User: The target is a GH25 family lysozyme from Lactobacillaceae.

Target sequence: MAREIVIDLANYQANLSVQDYKKIGAKYAIVKTSENTNYVNECAKALVNRSALGGVKGFAFYHFGRFHNDGDAVKEAKYFIKNAEKLFNVKKNTLLILDAEIKDMPTSSVITFLNEIRKAGYKSGFYTYKYLLDGFNLKKSSHIWIYSG

Starting minibinder sequence: ERVEEFEALIERAKEVLDDDEREDLKVLFVFDDDDDDPIAILLYKSGGLLRVALTVYAKGKSLEEVFDQIASLL

Here is the predicted structure of the unmutated complex.
Amino acid sequence: MAREIVIDLANYQANLSVQDYKKIGAKYAIVKTSENTNYVNECAKALVNRSALGGVKGFAFYHFGRFHNDGDAVKEAKYFIKNAEKLFNVKKNTLLILDAEIKDMPTSSVITFLNEIRKAGYKSGFYTYKYLLDGFNLKKSSHIWIYSG
Amino acid sequence: ERVEEFEALIERAKEVLDDDEREDLKVLFVFDDDDDDPIAILLYKSGGLLRVALTVYAKGKSLEEVFDQIASLL
């Protein structure tokens, strides 16, 4: 079975060439857009453009979450949406992803963030380390995305 | 119900990867407006500049449907 390659692109990949992308053979990319409420990845447009020239044909965007409560989760989600819309020609159902890597990020705040994405008309995604999954306690959530029946 | 499907996606992801001890393994879950079921896309970080993933499960959907084709983003 052939496997599709999805590449994670942030400022650390800014120096990858078109030839590098052709050798990697990634068809899809997730691209860092923002972090917290005070950082935008200024390489993001270049990452999309160069990777597309190298064969990447589909994109999603992510935000590095720094919130520890629901209120800050809303602020960060709105910041992410604003910057994604400013930087890219995002469309209804474009995939916008929370990168949840910090210690002690509350599950309720993750859900709040993802709900803001859906309310804005986008698909949502949740991106984290495998070893952090149990800490999010998603099995007990009655949230509409994972636990609604 | 849905919790069991979520756990099944994680277990299937583990079976696709040859190295269960990879501490930098990341998981991407995608949710759809018309479907409560996530699509799990496994991603891992290498020690280098490349961070790549293999698709583990696309529940009735292609990756093309998941990723927006934005040919004129710039």

Advisor: All structures and binding outcomes here are computed predictions, with no experiment behind them.

User: Is the Q69R variant better, worse or the same as the starting sequence for binding the target?

Advisor: The same, as predicted. Gln69, in a binder loop, only grazes the target's Lys57, Gly58 and Lys91, and arginine still just brushes the first two. The binder shifts and trades contacts elsewhere, but this side chain seems too peripheral to matter much. The starting design remains the parent sequence, the best so far.

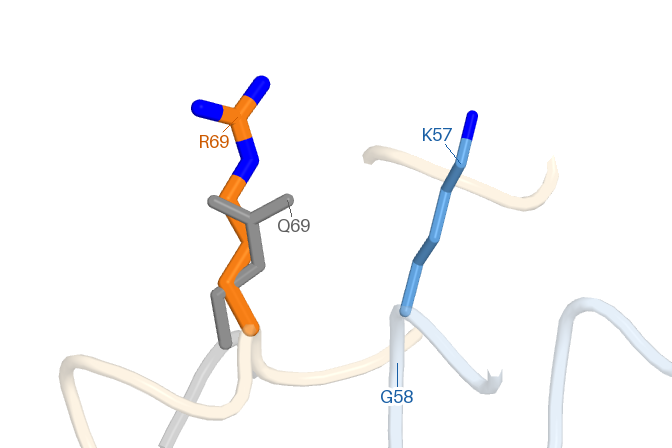
Q69R beside the target's Lys57 and Gly58, with the old side chain gray, the new one orange and target residues blue. Each close-up shows one of several predicted models, with close polar atoms joined by dashes; some don't hold up in repeat predictions, and the text doesn't count them.

User: Evaluate how L25F affects the binder compared with the parent sequence.

Advisor: It probably matches the parent. The binder's loop residue Leu25 rests against the target's Lys130 and forms a backbone-to-backbone hydrogen bond with it. Phenylalanine keeps both interactions, and its ring finds no additional partner.

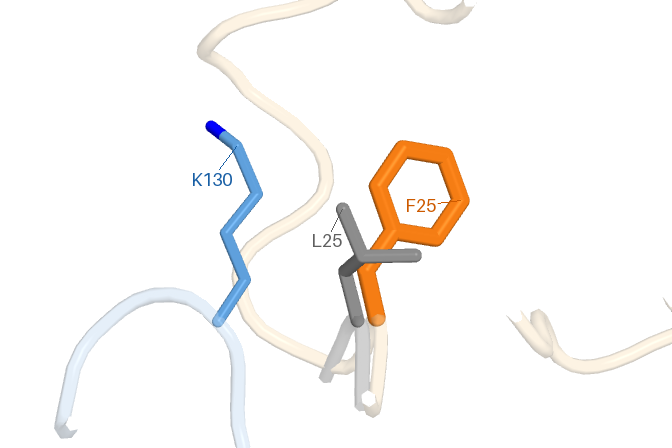
L25F with the target's Lys130.

User: Does the I41K variant hold on to the target more tightly?

Advisor: Seemingly not; its predicted grip loosens. Position 41 lies in the binder's second strand, and neither residue touches the target consistently. The binder shifts, however, and its Val52 loses the target's Ile5 while its Leu63 loses Glu4 and Tyr28. The effect looks indirect, perhaps because a charge replaces a hydrophobic side chain supporting the binder's fold.

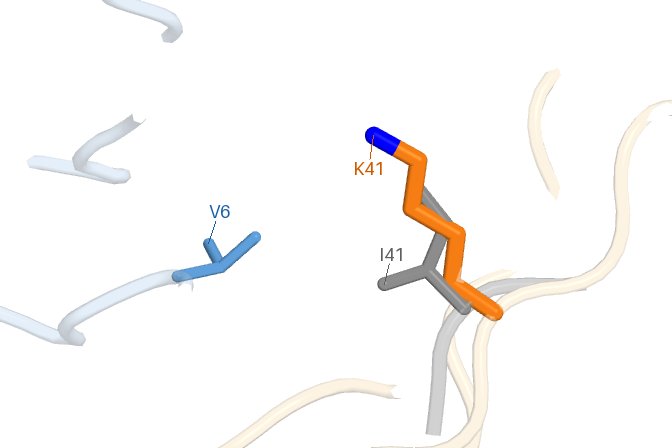
I41K with the target's Val6.

User: Should the Y44F variant bind the target worse than the parent sequence?

Advisor: No, it is predicted to bind better. Tyr44, in the binder's second strand, has no lasting contact with the target. Phenylalanine settles against the target's Val6, Asp8, Ile30 and Tyr127, all strand residues. The two side chains differ only by a hydroxyl, which is costly to bury without a hydrogen-bond partner, so removing it plausibly lets the ring enter this largely hydrophobic patch. Y44F is carried forward in the parent sequence.

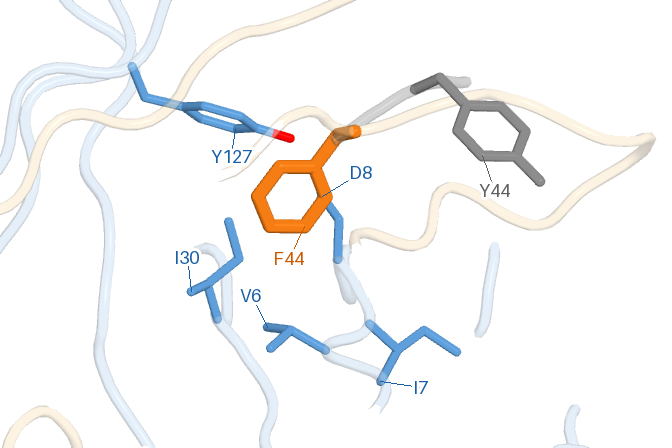
Y44F with the target's Val6, Ile7, Asp8, Ile30 and Tyr127.

User: With L25V, is binding to the target tightened or loosened?

Advisor: Seemingly neither, in the model. Valine is shorter than leucine, yet it still reaches the target's Lys130 and preserves the backbone hydrogen bond. This binder loop position appears to tolerate a change in size.

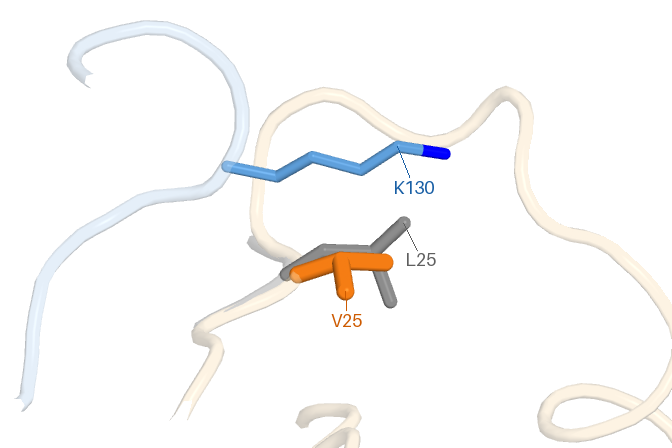
L25V with the target's Lys130.

User: Is R51K better, worse or the same as the parent sequence?

Advisor: The prediction is the same. Arg51, in the binder's third strand, lies against the target's Asp8 and pairs with it through a backbone hydrogen bond. Lysine does both and retains the positive charge, so little changes locally.

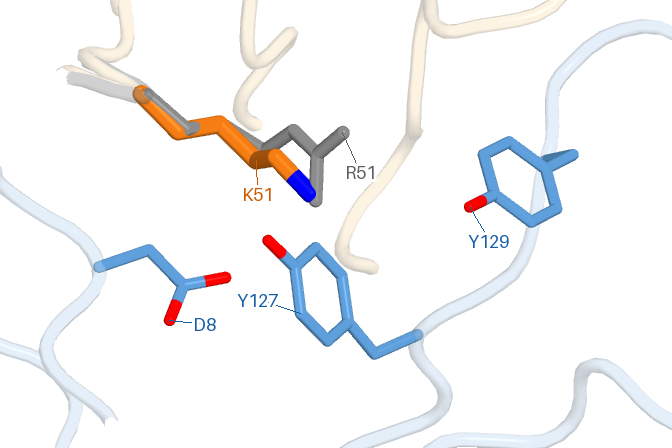
R51K with the target's Asp8, Tyr127 and Tyr129.

User: How does L28K compare with the parent sequence?

Advisor: It probably underperforms the parent by a wide margin. Leu28, in the binder's first strand, nestles against the target's Ile97, Gly125 and Tyr127. With lysine, the binder cannot be placed on the target reliably, so there are no new contacts to interpret. A likely cause is the cost of burying a charge on that hydrophobic surface.

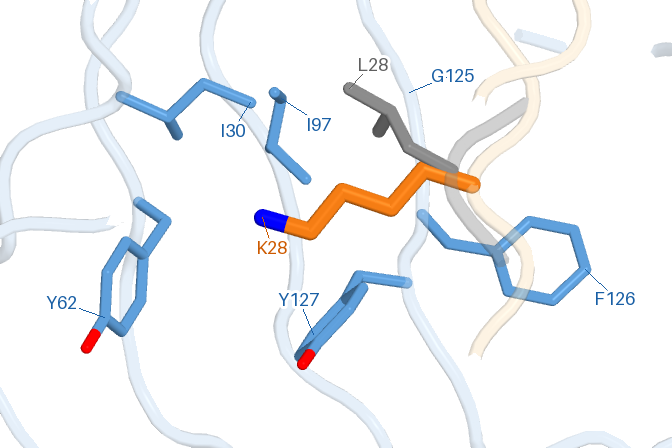
L28K with the target's Ile30, Tyr62, Ile97, Gly125, Phe126 and Tyr127.

User: Does the L28R variant grip the target more tightly?

Advisor: Seemingly not; its predicted grip is far looser. Again no dependable binding arrangement emerges. Arginine, like lysine, is long and positively charged, which reinforces the inference that the target's Ile97, Gly125 and Tyr127 call for a nonpolar partner.

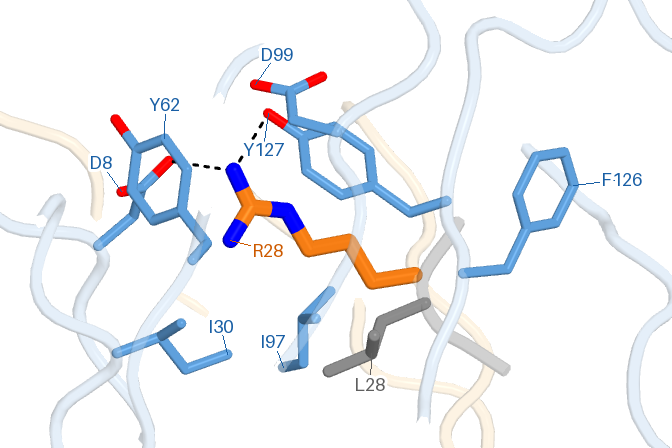
L28R with the target's Asp8, Ile30, Tyr62, Ile97, Asp99, Phe126 and Tyr127.

User: Would you expect L25A to bind worse than the parent sequence?

Advisor: No, it is expected to bind about the same. Alanine gives up leucine's side-chain contact with the target's Lys130 but keeps the backbone hydrogen bond. Other contacts come and go without a net effect, suggesting that the main chain does the useful work at binder position 25.

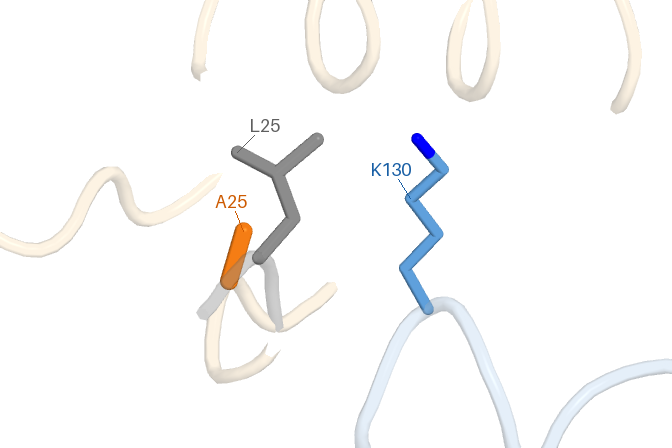
L25A with the target's Lys130.

User: Does L25Q tighten or loosen binding?

Advisor: Neither, by the look of the prediction. Polar glutamine also stops leaning on the target's Lys130 while the backbone bond persists. Aromatic, branched, small and polar side chains all fare alike here, as expected of an interaction that needs no particular side chain.

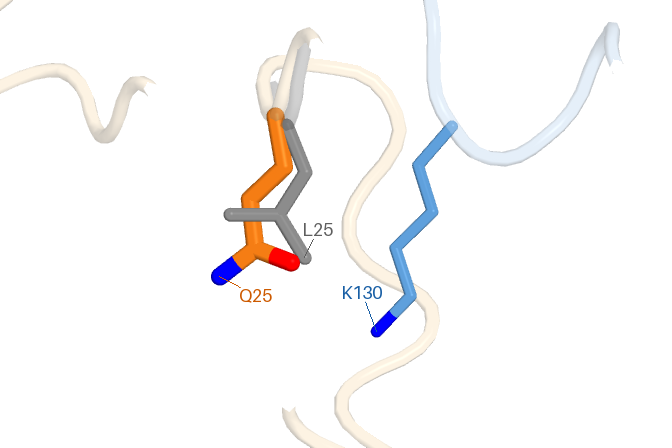
L25Q with the target's Lys130.

User: Is the F44V variant better, worse or the same for binding?

Advisor: Worse, according to the prediction. The binder's Phe44 touches the target's Val6, Asp8, Ile30 and Tyr127, and valine holds none of them. The binder's Arg51 gains a salt bridge to the target's Asp8, but that does not compensate. Hydrophobicity alone appears insufficient, since valine is probably too short to reach the patch.

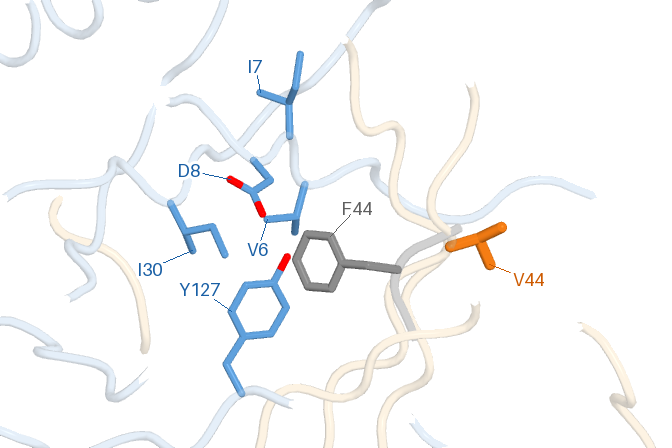
F44V with the target's Val6, Ile7, Asp8, Ile30 and Tyr127.

User: Evaluate V27Y against the parent sequence.

Advisor: It probably binds on a par with the parent. Val27, in the binder's first strand, forms a backbone hydrogen bond with the target's Thr128. Tyrosine keeps it and also reaches the target's Lys130 and Leu133, while the binder's Glu23 loses the target's Tyr131. The ring fits, but its added contacts bring no clear benefit.

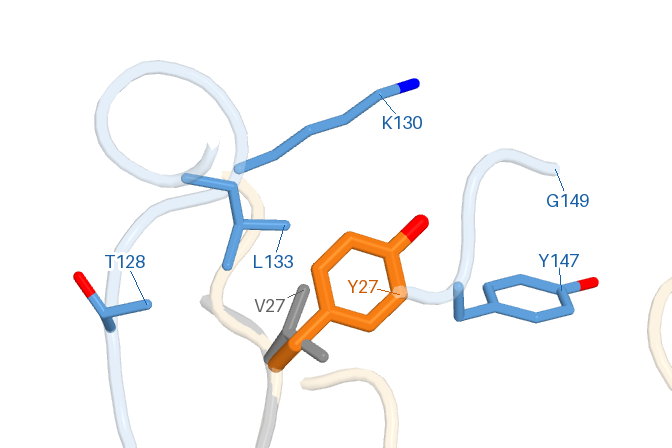
V27Y with the target's Thr128, Lys130, Leu133, Tyr147 and Gly149.

User: Does F44E give a tighter hold on the target?

Advisor: Seemingly not; the modelled hold weakens. Glutamate retains none of phenylalanine's contacts, and the binder's Leu42 also loses the target's Val6. A carboxylate is likely a poor match for the nonpolar Val6 and Ile30, and it may be repelled by the target's Asp8.

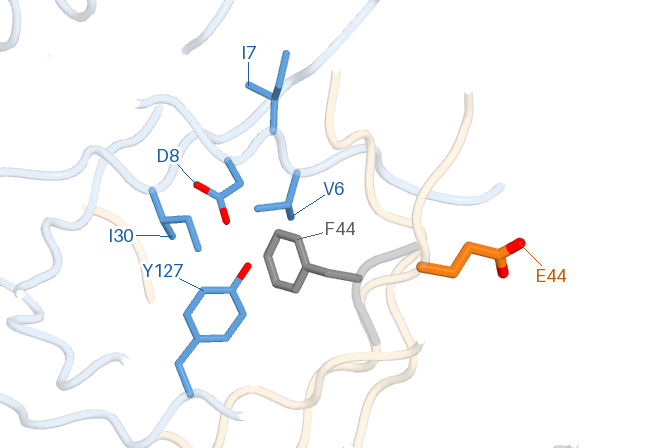
F44E with the target's Val6, Ile7, Asp8, Ile30 and Tyr127.

User: Should L28I bind worse than the parent sequence?

Advisor: Yes, it is predicted to be worse. Isoleucine keeps the target's Ile97 and Tyr127 but exchanges Gly125 for Ile30, and the binder's Leu42 and Phe44 both lose the target's Val6. Isoleucine branches closer to the backbone than leucine, which may disturb the neighboring fit. The setback is smaller than with the charged substitutions, so nonpolar character and shape both seem to count.

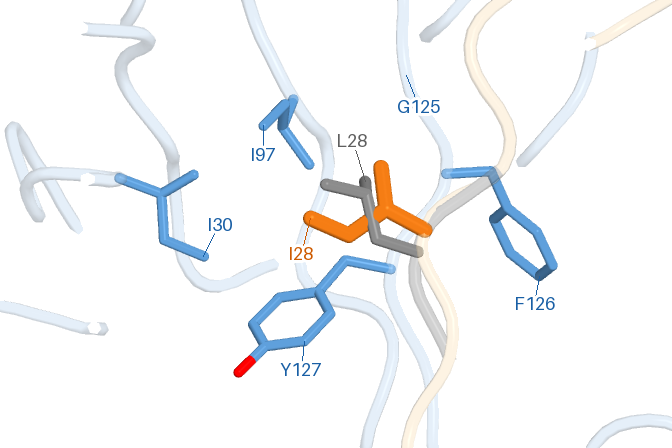
L28I with the target's Ile30, Ile97, Gly125, Phe126 and Tyr127.

User: With R51N, is binding tightened or loosened?

Advisor: Seemingly neither, as computed. Asparagine still lies against the target's Asp8 and keeps the backbone hydrogen bond, so a positive charge appears dispensable at binder position 51. The binder's Asp68 also loses hydrogen bonds to the target's Phe59 and Thr94, at no evident cost.

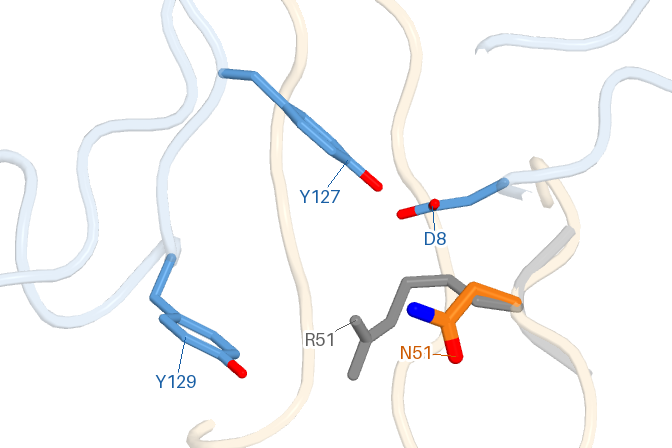
R51N with the target's Asp8, Tyr127 and Tyr129.

User: Is E64M better, worse or the same as the parent sequence?

Advisor: It is predicted to be worse. Glu64, in a binder loop, has a hydrogen bond to the target's Tyr28 that involves the backbone. Methionine retains it and adds side-chain contact with Tyr28, so the local picture does not explain the decline. Among several changes elsewhere, the binder's Leu42 and Phe44 lose the target's Val6, which may contribute.

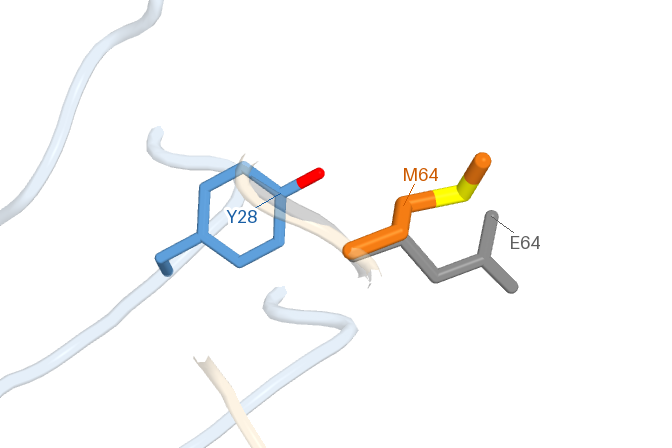
E64M with the target's Tyr28.

User: How does F44W affect the binder relative to the parent sequence?

Advisor: It probably matches the parent. Tryptophan keeps phenylalanine's contacts with the target's Val6, Ile30 and Tyr127, though not Asp8, which now forms a salt bridge with the binder's Arg51. Set beside tyrosine, valine and glutamate, this suggests that the patch prefers a large aromatic side chain with no protruding hydroxyl. Phe44 stays.

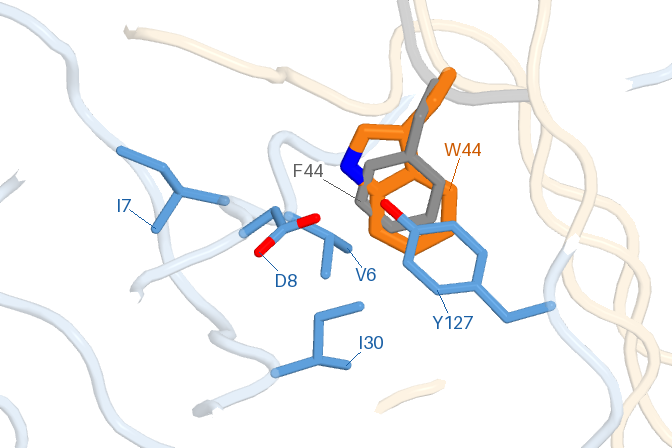
F44W with the target's Val6, Ile7, Asp8, Ile30 and Tyr127.

User: Does the K14A variant hold on to the target more tightly?

Advisor: Seemingly yes, and the predicted gain is large. Lys14, in the binder's first helix, skims the target's Lys130, putting two positive charges near each other. Alanine makes no lasting contact itself, but the binder's Glu11 now forms a salt bridge with Lys130, Ile10 rests against that same lysine, and Val3 meets the target's Trp145. A few contacts disappear, including that of the binder's Phe6 with the target's Tyr147. Removing the repulsion plausibly lets the helix sit more favorably. K14A is carried forward.

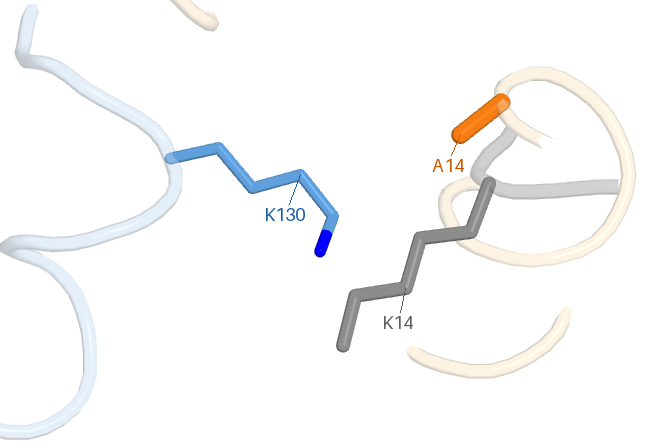
K14A with the target's Lys130.

User: Which design is best overall, and what does this target want from a binder?

Advisor: The best is Y44F+K14A, predicted to bind far better than the starting design, with a confidently modelled interface.

Final sequence: ERVEEFEALIERAAEVLDDDEREDLKVLFVFDDDDDDPIAILLFKSGGLLRVALTVYAKGKSLEEVFDQIASLL

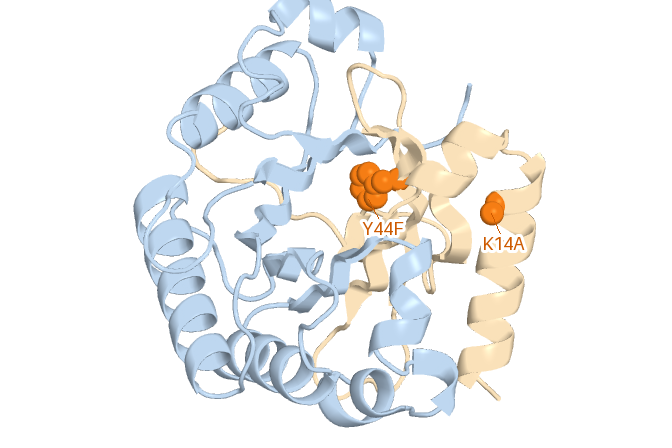
The whole final complex, with the target pale blue, the binder pale orange and the side chains of Y44F+K14A as orange spheres.

The predictions favor backbone pairing along two stretches of the target. Binder residues 25, 27, 29 and 31 bond to the target's Lys130, Thr128, Phe126 and Ser124, while binder residues 51 and 53 bond to Asp8 and Val6. Positions 25, 27 and 51 accept every side chain tried.

The hydrophobic contacts are more selective. The predictions favor leucine at binder position 28, against the target's Ile97, Gly125 and Tyr127, and phenylalanine or tryptophan at 44, against Val6, Ile30 and Tyr127. Near the target's Lys130, they favor a small, neutral residue at binder position 14, alongside the salt bridge from Glu11. The binder's Lys26 also forms salt bridges with the target's Asp99 and Glu101, and its Phe29 and Phe67 make broad contacts, though these positions are untested.

The predictions argue most strongly against a positive charge at binder position 28. They also disfavor isoleucine there, lysine at 14 or 41, methionine at 64, and tyrosine, valine or glutamate at 44.